Design review of an antibody Fv against HypC

The target was the hydrogenase maturation factor HypC from Synechocystis sp.: MCLALPGQVVSLMPNSDPLLLTGKVSFGGIIKTISLAYVPEVKVGDYVIVHVGFAISIVDEEAAQETLIDLAEMGV

The starting Fv was: VH: QVQLVQSGAEVKKPGASVKVSCKASGYTSNDLGINWMRQAPGQGLEWMGWINIDSGVTTYADKFQGRVTFTLDTSISTAYMELSRLRSDDTAVYYCARQFVDDDVLVLDKWGQGTLVTVSS VL: DVVMTQSPLSLPVTLGQPASISCRSSQSLLLLGEYNLLHWYLQKPGQSPQLLIYLASNRAWGVPDRFSGSGSGTDFTLKISRVEAEDVGVYYCMQILLTRLTFGQGTKLEIK

Modelled complex:
């Protein structure tokens, strides 16, 4: 099963080319630089689902929390 | 060396509001946000929420949602916490702490000195 | 909500003896099989809390090596190999798994 990890966007790195849009995403306090090319409408504070270094969708906080709880129960 | 200096002690009546300030000596690119905690006399620490210092986006703990507001004045590197409709059980020391990225890990490594808010009739 | 439970809540210790503080979470704090998302803080009398241990086992800058953290998943331990007078205070664990932080109740360490 491919893991889709929820995180919160904490900063955006500006880029005139939307295919190169990146931002810093917090996964429970672990910060990673993530491609935001598939979610160019994203804002700081939004929750995203991340797969293989890309944010693939924007979700609300409740959905992100439920996903984190489910992943923790699975031991991931 | 980053320092967080908070405003002085306050005495309030029930139903009033209080606004506590938290002035930083300066923010860096690794400073992500300001967290607010409180500690009632003889009790443990309680997280109230945080504010992102770049965007102003806030997250409030459920217990305080609707009564607390975090704001920023970025021109003077100051964060504010306002708590409304005060009750006697809001008597506590209120702390700010920076949310700092150290080697890709978020930590609350610097805390203000605390602000005593006393709510009494 | 992630609930953090510390034991003991009061810990009298003879100077120079070891001390051990337990912290248990209601959910696993292990992220990606690698990161235990838990910090320890010490609040000395009359002071603000200070970071002691981050990510379960890493000492913060300036923290003496007599302090150590261990554990994984739901069960965590802070150990002091030889308690000194300056170690008096209240110790808190804090989880960082979710976007909302939770502290344990605190463990008050005293010299008896």

All structures and binding effects described here were predicted by computation, and none was measured. Numbering runs sequentially along each chain and follows no antibody scheme. Binder residues are marked VH or VL, and unmarked residues are the target's.

The modelled site centred on the Gly28–Gly29 loop and the following strand, Ile30 to Lys32, where CDR-H3 made backbone hydrogen bonds. VH also reached Val10 and Val44, while VL covered Leu5, Phe27, Tyr47 and the helix bearing Glu61 and Leu68. Each design was compared with its parent, the best design up to that point.

The first design combined VL Leu32→Asp, VL Leu98→Ser and VL Thr99→His, replacing residues that touched Leu5, Leu68 and Tyr47, respectively. It was predicted to stick to the target about as well as the parent, which was retained. The histidine kept Tyr47, reached Gln8 and hydrogen-bonded to Ser26, while the aspartate moved to Met1 and Val76. Losing the leucine contacts may have offset these gains.

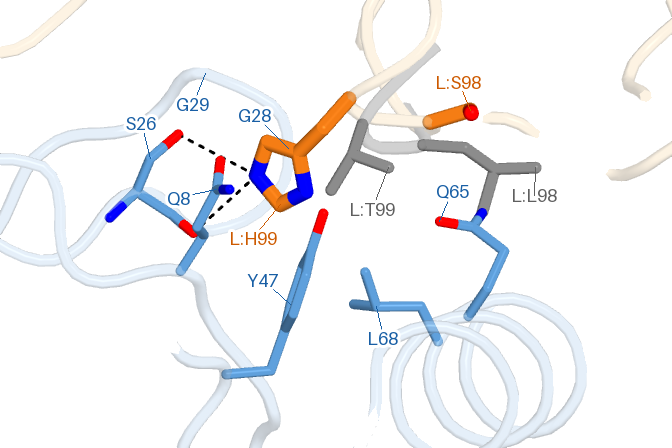
VL Thr99→His and VL Leu98→Ser near Gln8, Ser26, Tyr47 and Leu68, with old side chains gray, new ones orange and target residues blue. In every panel, a dashed line is a polar contact in that particular model; the description keeps to bonds found in a majority of the models.

Next came VH Leu32→Val, VH Asp104→Trp and VL Gln27→Trp. The leucine had rested on Val10, the aspartate had paired backbones with Ile31, and the glutamine had grazed Ile69. The changes were computed to be roughly binding-neutral and were not kept. VH Trp104 preserved the pairing and met Ile30, and VL Trp27 lay on Leu68, Ile69 and Ala72. Reduced packing on Val10 and Ile31 possibly cancelled the benefit.

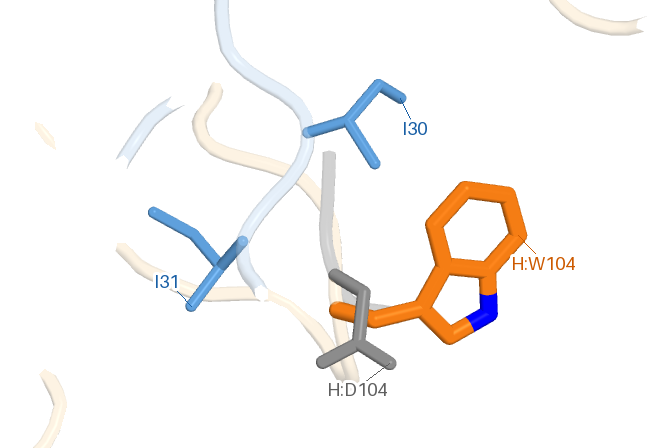
VH Asp104→Trp beside Ile30 and Ile31.

VL Leu37→Val, VL Ile96→Tyr and VL Leu98→Asp altered contacts with Gly28 and Ile30, with Gly28, and with Leu68, respectively. The modelled complex seemed far more loosely bound than the parent. No reliable pose emerged, so contacts could not explain the result. A tyrosine may have crowded the glycine loop, or a carboxylate may have suited Leu68 poorly.

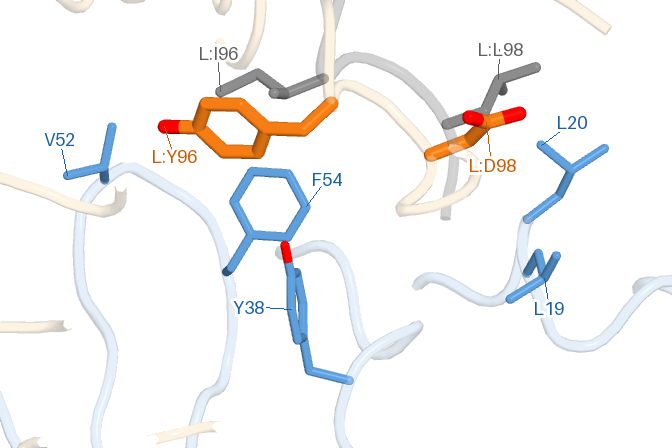
VL Leu98→Asp and VL Ile96→Tyr, with the old binder laid onto the new pose, near Leu19, Leu20, Tyr38, Val52 and Phe54.

Another design carried VH Leu32→Tyr, VH Trp50→Ser and VH Leu106→Asp. The first two positions had touched Val10 and, faintly, Gln8; the third had packed against Gly29 and Ile31 and paired backbones with Gly29. The predicted result was a loss of binding. The binder's placement was uncertain, although burying a charge against Ile31 was one plausible cost.

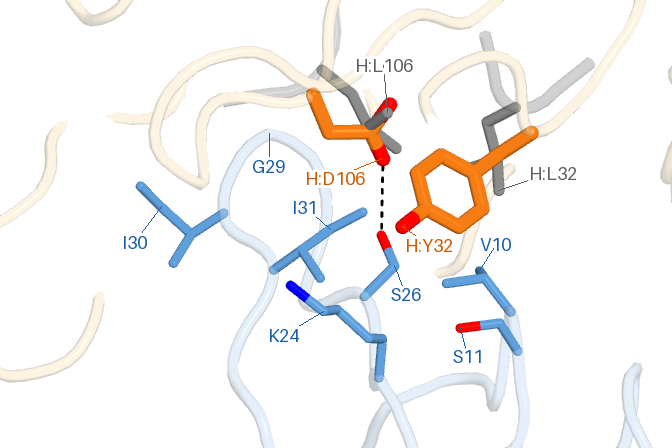
VH Leu106→Asp and VH Leu32→Tyr with Val10, Lys24, Gly29 and Ile31.

VH Ser55→Ala, VH Asp104→Glu and VL Ile96→Asn replaced residues that met Val44, the Ile31 backbone and Gly28, respectively. With these installed, the Fv was predicted to be a superior binder, and it became the parent. The alanine stayed on Val44, and VL Asn96 formed a backbone hydrogen bond with Gly29. VH Glu104 kept the Ile31 pairing and added a salt bridge to Lys32, probably because its extra methylene brought the carboxylate within reach. No change was tested alone, so the credit was shared.

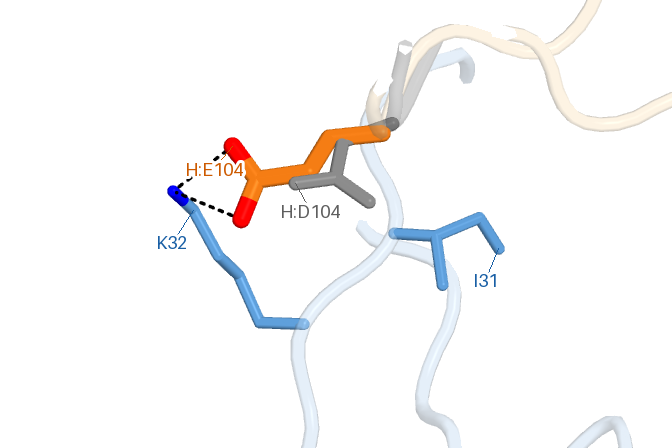
VH Asp104→Glu beside Ile31 and Lys32.

That parent received VH Val107→Leu, VL Leu98→Ser and VL Thr99→His. The valine had lacked a stable target contact, the leucine had lain against Tyr47, Ala64, Gln65 and Leu68, and the threonine had touched Gln8 and hydrogen-bonded to Tyr47. The computed consequence for complex formation was a gain, and all three were carried forward. VL His99 sat against Gln8, Gly28 and Tyr47 and hydrogen-bonded to the backbone of Ser26 and Gly28. The serine made only glancing contact, and VH Leu107 none that persisted. The same VL pair had been neutral alongside VL Leu32→Asp, so any benefit apparently depended on the surrounding sequence.

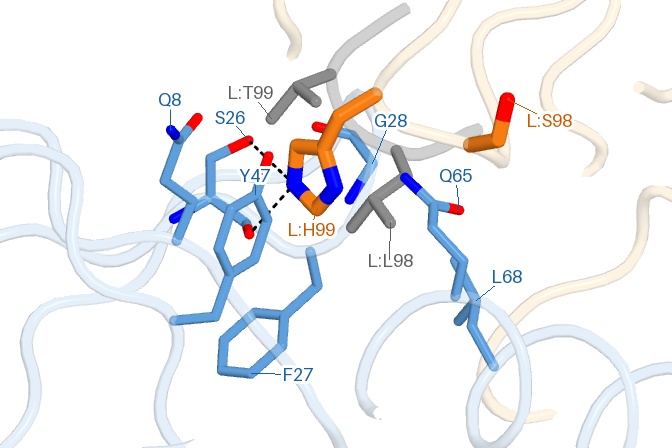
VL Thr99→His and VL Leu98→Ser among Gln8, Ser26, Gly28, Tyr47, Gln65 and Leu68.

VH Leu32→Tyr, VH Val57→Phe and VL Leu31→Met followed. The VH leucine had covered Val10 and Ile31, the valine Val44 and Gly45, and the VL leucine Leu5, Phe27 and Ile30. This design was predicted to hold the target less well than the parent. The phenylalanine reached Gln8 and Val10, but the methionine kept only Phe27, and hydrogen bonds from VH Asn52 to Val10 and VL His99 to Ser26 disappeared. The larger rings may have nudged those polar groups out of alignment.

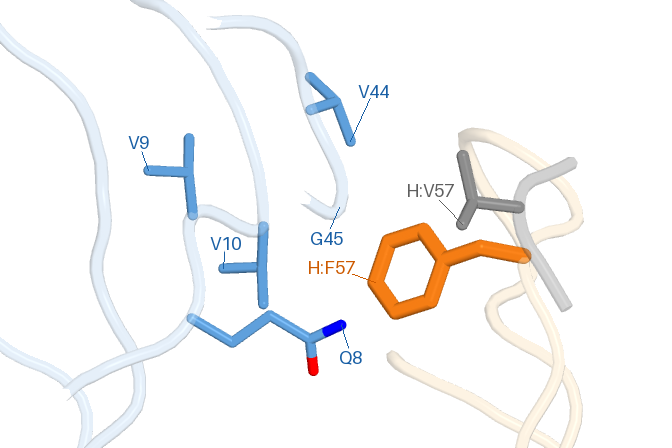
VH Val57→Phe with Gln8, Val10, Val44 and Gly45.

VH Ala55→Ser, VH Glu104→Gly and VL His99→Pro changed the residues responsible for a Val44 contact, the Lys32 salt bridge and the bonds to Ser26 and Gly28. Together they greatly hindered predicted binding. The complex could not be modelled with confidence, but glycine offers no charged side chain and proline no hydrogen-bond donor, which probably mattered.

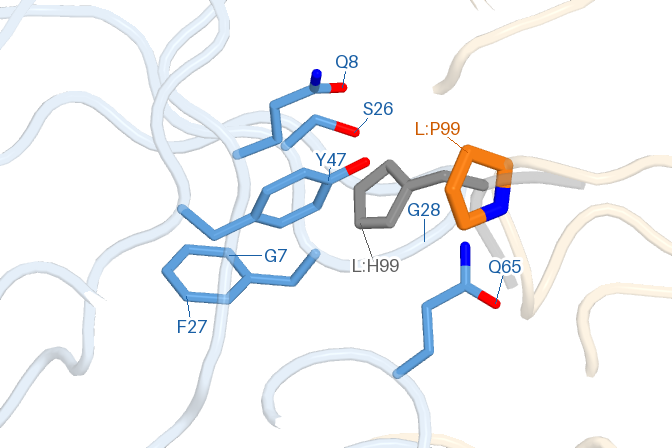
VL His99→Pro with Gln8, Ser26, Gly28 and Tyr47.

The next design made VH Asn52→Met, VH Thr59→His and VH Glu104→Ile. The asparagine had hydrogen-bonded to the Val10 backbone, the threonine had brushed Gln8, and the glutamate had engaged Ile31 and Lys32. The computed complex appeared much more loosely bound. The methionine touched Val10 without the hydrogen bond, and the isoleucine kept the Ile31 pairing but lost Lys32. New bonds from VH His59 to Gln8 and Glu61 apparently could not compensate.

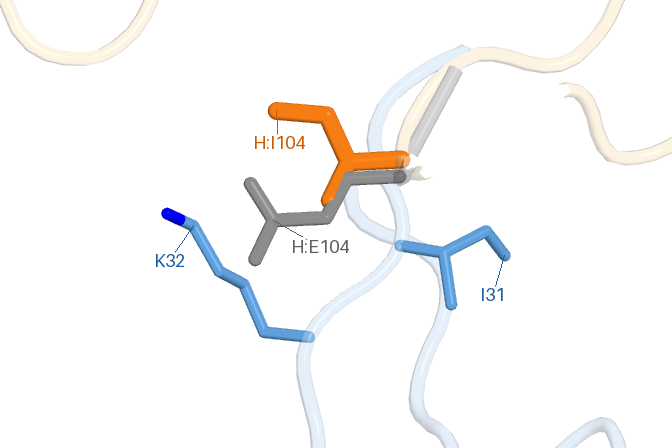
VH Glu104→Ile beside Ile31 and Lys32.

VL Glu34→Ile, VL Asn96→Pro and VL His99→Pro were then tried. The glutamate had no lasting contact, whereas the asparagine had bonded to the backbone of Gly29 and the histidine to that of Ser26 and Gly28. The expected result was a large loss of binding. VL Ile34 stayed unengaged, VL Pro96 only skimmed the glycine loop, and VL Pro99 shifted to Glu61 and Gln65. The likely cost was the loss of CDR-L3's hydrogen bonds to that loop.

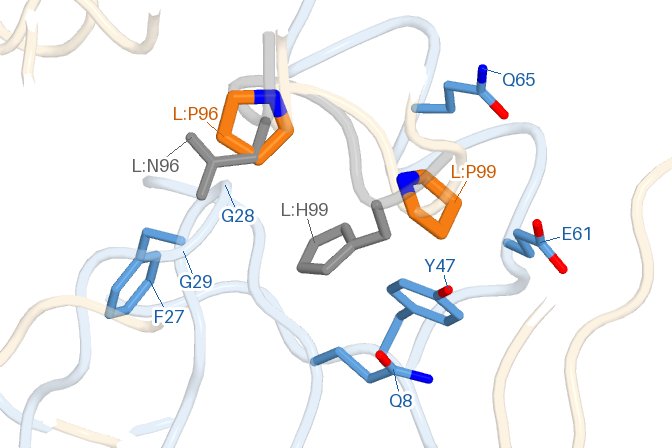
VL His99→Pro and VL Asn96→Pro with Gly28, Gly29, Tyr47, Glu61 and Gln65.

A related design used VL Glu34→Ile, VL Asn96→Ile and VL His99→Pro, again replacing the partners of Ser26, Gly28 and Gly29. It was predicted to be an inferior binder to the parent. VL Ile96 hardly reached the glycines, and VL Pro99 touched Gln65, so the same hydrogen bonds were missing. The drop was smaller than with VL Pro96, the only difference, suggesting that proline's constrained backbone carried an additional penalty there.

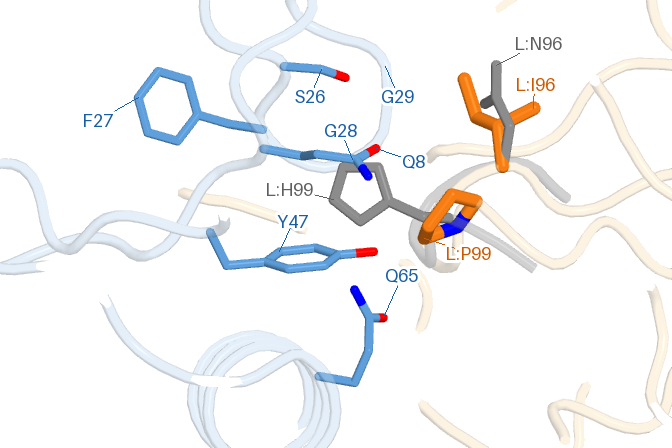
VL His99→Pro and VL Asn96→Ile with Ser26, Gly28, Gly29, Tyr47 and Gln65.

VH Trp50→Phe, VH Val57→Leu and VL His99→Phe came next. The tryptophan had grazed Gln8 and Val10, the valine had met Val44 and Gly45, and the histidine had bonded to Ser26 and Gly28. The modelled effect on complex formation was a loss. VL Phe99 kept Tyr47 but moved toward Gly7, Ala64 and Gln65, suggesting that a ring without polar nitrogens could not replace histidine. VH also lost ground, as VH Leu57 left Val44 and VH Asn52 lost its Val10 bond.

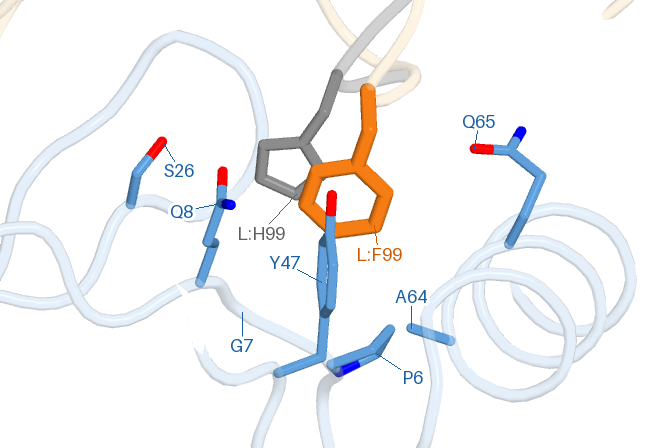
VL His99→Phe among Gly7, Ser26, Tyr47, Ala64 and Gln65.

Another design combined VH Asp54→Glu, VL Glu34→Ile and VL Leu97→Phe. The aspartate had lightly touched Val10, Ser11, Leu12 and Val44, the glutamate had no regular partner, and the leucine had brushed Gly28. This Fv was predicted to stick better than the parent and replaced it. VH Glu54 hydrogen-bonded to Ser11 and the Leu12 backbone, while VL Phe97 settled on Leu68 and Ala72. Both larger side chains plausibly closed gaps without disturbing existing contacts. VL Ile34 was carried along with no stable contact of its own.

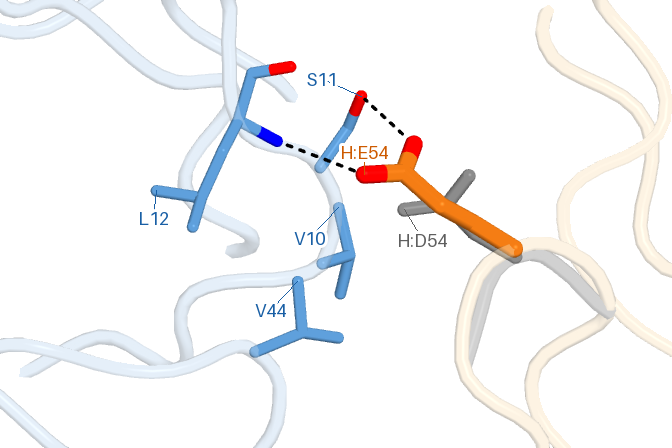
VH Asp54→Glu with Val10, Ser11, Leu12 and Val44.

On this parent, VH Asn52→Leu, VH Glu104→Leu and VL Phe97→Met replaced the partners of the Val10 backbone, Lys32, and Leu68 and Ala72, respectively. The changes were computed to hinder binding. The leucines touched Val10 and Ile30, and the Ile31 pairing survived, but the Val10 hydrogen bond and the salt bridge were gone. The methionine scarcely reached Leu68. Any of these losses could have contributed.

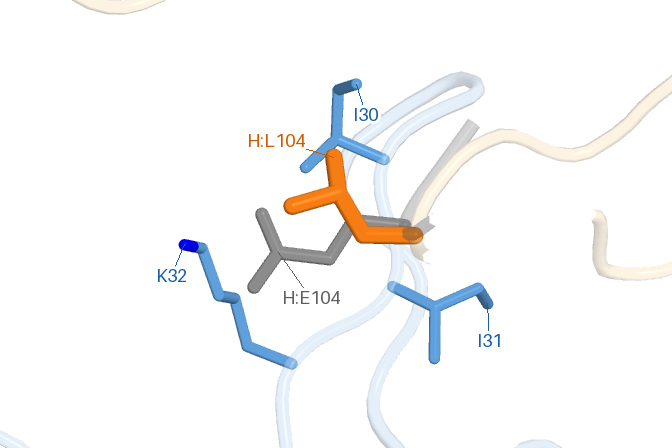
VH Glu104→Leu beside Ile30, Ile31 and Lys32.

VH Ala55→Glu, VH Glu104→Trp and VL Leu32→Trp altered residues that had contacted Val44, Ile31 and Lys32, and Leu5, respectively. The predicted complex seemed far more loosely bound. VH Glu55 stayed on Val44 and both tryptophans found Ile30, but the salt bridge vanished, as did the bond from VH Glu54 to Ser11. VH Trp104 had appeared in a neutral design earlier, perhaps because there was then no salt bridge to lose. Placing a charge against Val44 may have added to the cost.

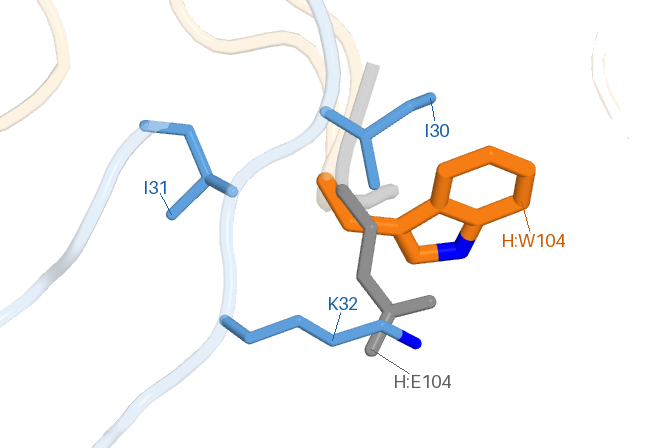
VH Glu104→Trp beside Ile30, Ile31 and Lys32.

VH Ser29→Gln, VH Leu32→Tyr and VH Leu106→Asn replaced a serine that grazed Lys24, a leucine on Val10 and Ile31, and a leucine on Gly29 and Ile31. The computed result was weaker binding, and the parent stood. The glutamine found no steady partner, the tyrosine traded Ile31 for Lys24, and the asparagine preserved its predecessor's contacts. Hydrogen bonds to Ser11, Ser26 and Gly28 were lost elsewhere, hinting at a shifted fit. A polar amide may also have suited Ile31 less well than leucine.

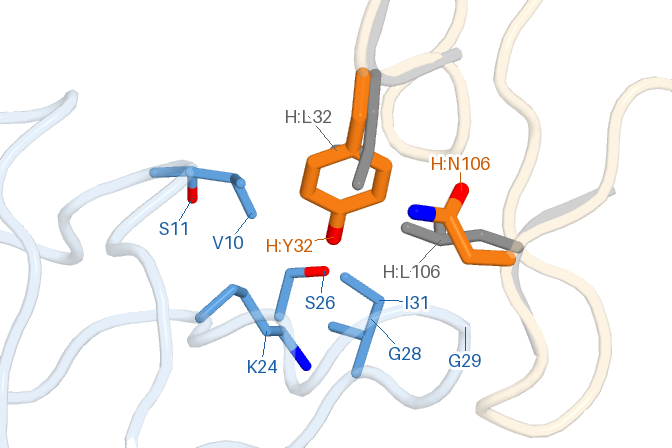
VH Leu106→Asn and VH Leu32→Tyr with Val10, Lys24, Gly29 and Ile31.

The best design overall was: VH: QVQLVQSGAEVKKPGASVKVSCKASGYTSNDLGINWMRQAPGQGLEWMGWINIEAGVTTYADKFQGRVTFTLDTSISTAYMELSRLRSDDTAVYYCARQFVDDEVLLLDKWGQGTLVTVSS VL: DVVMTQSPLSLPVTLGQPASISCRSSQSLLLLGIYNLLHWYLQKPGQSPQLLIYLASNRAWGVPDRFSGSGSGTDFTLKISRVEAEDVGVYYCMQNFSHRLTFGQGTKLEIK

It carried VH Asp54→Glu, VH Ser55→Ala, VH Asp104→Glu and VH Val107→Leu, together with VL Glu34→Ile, VL Ile96→Asn, VL Leu97→Phe, VL Leu98→Ser and VL Thr99→His. It was predicted to bind far better than the start, with moderate confidence in the modelled interface.

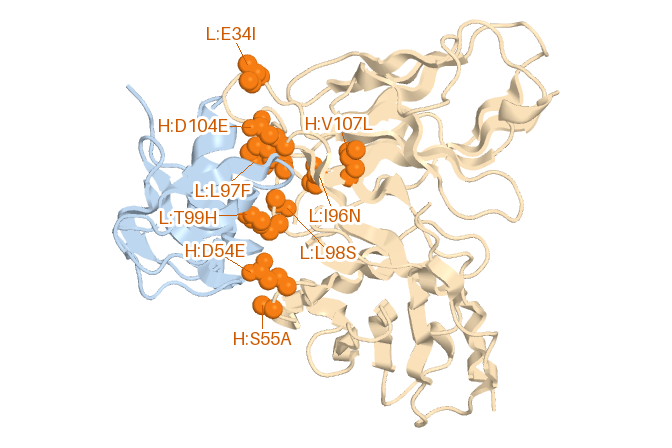
The whole final complex, with the target pale blue, the binder pale orange and side chains that differ from the start shown as orange spheres.

The predictions favored a binder that hydrogen-bonded to the target's exposed backbone and surrounded those bonds with well-fitted hydrophobic side chains. At the centre, that meant VL His99 for Ser26 and Gly28, VL Asn96 and VH Leu106 for Gly29, and VH Glu104 for Ile31, with an acid long enough to reach Lys32. At the edges, they favored polar VH Asn52 and VH Glu54 along Val10 to Leu12, small VH Ala55 on Val44, and aromatic VL Phe97 on Leu68 and Ala72. VL Leu31, VL Tyr35 and VL Leu37 remained around Ile30, and VL Arg100, never varied, paired with Glu61.

The predictions disfavored proline at VL 96 or VL 99, nonpolar replacements for VH Asn52, VH Glu104 or VL His99, polar residues at VH 106, and tyrosine at VH 32. Because changes came in groups, these preferences remained inferences. Added bulk accompanied predicted gains where it brought new hydrogen bonds or filled a gap, but did not make up for losing the central hydrogen bonds or the Lys32 salt bridge.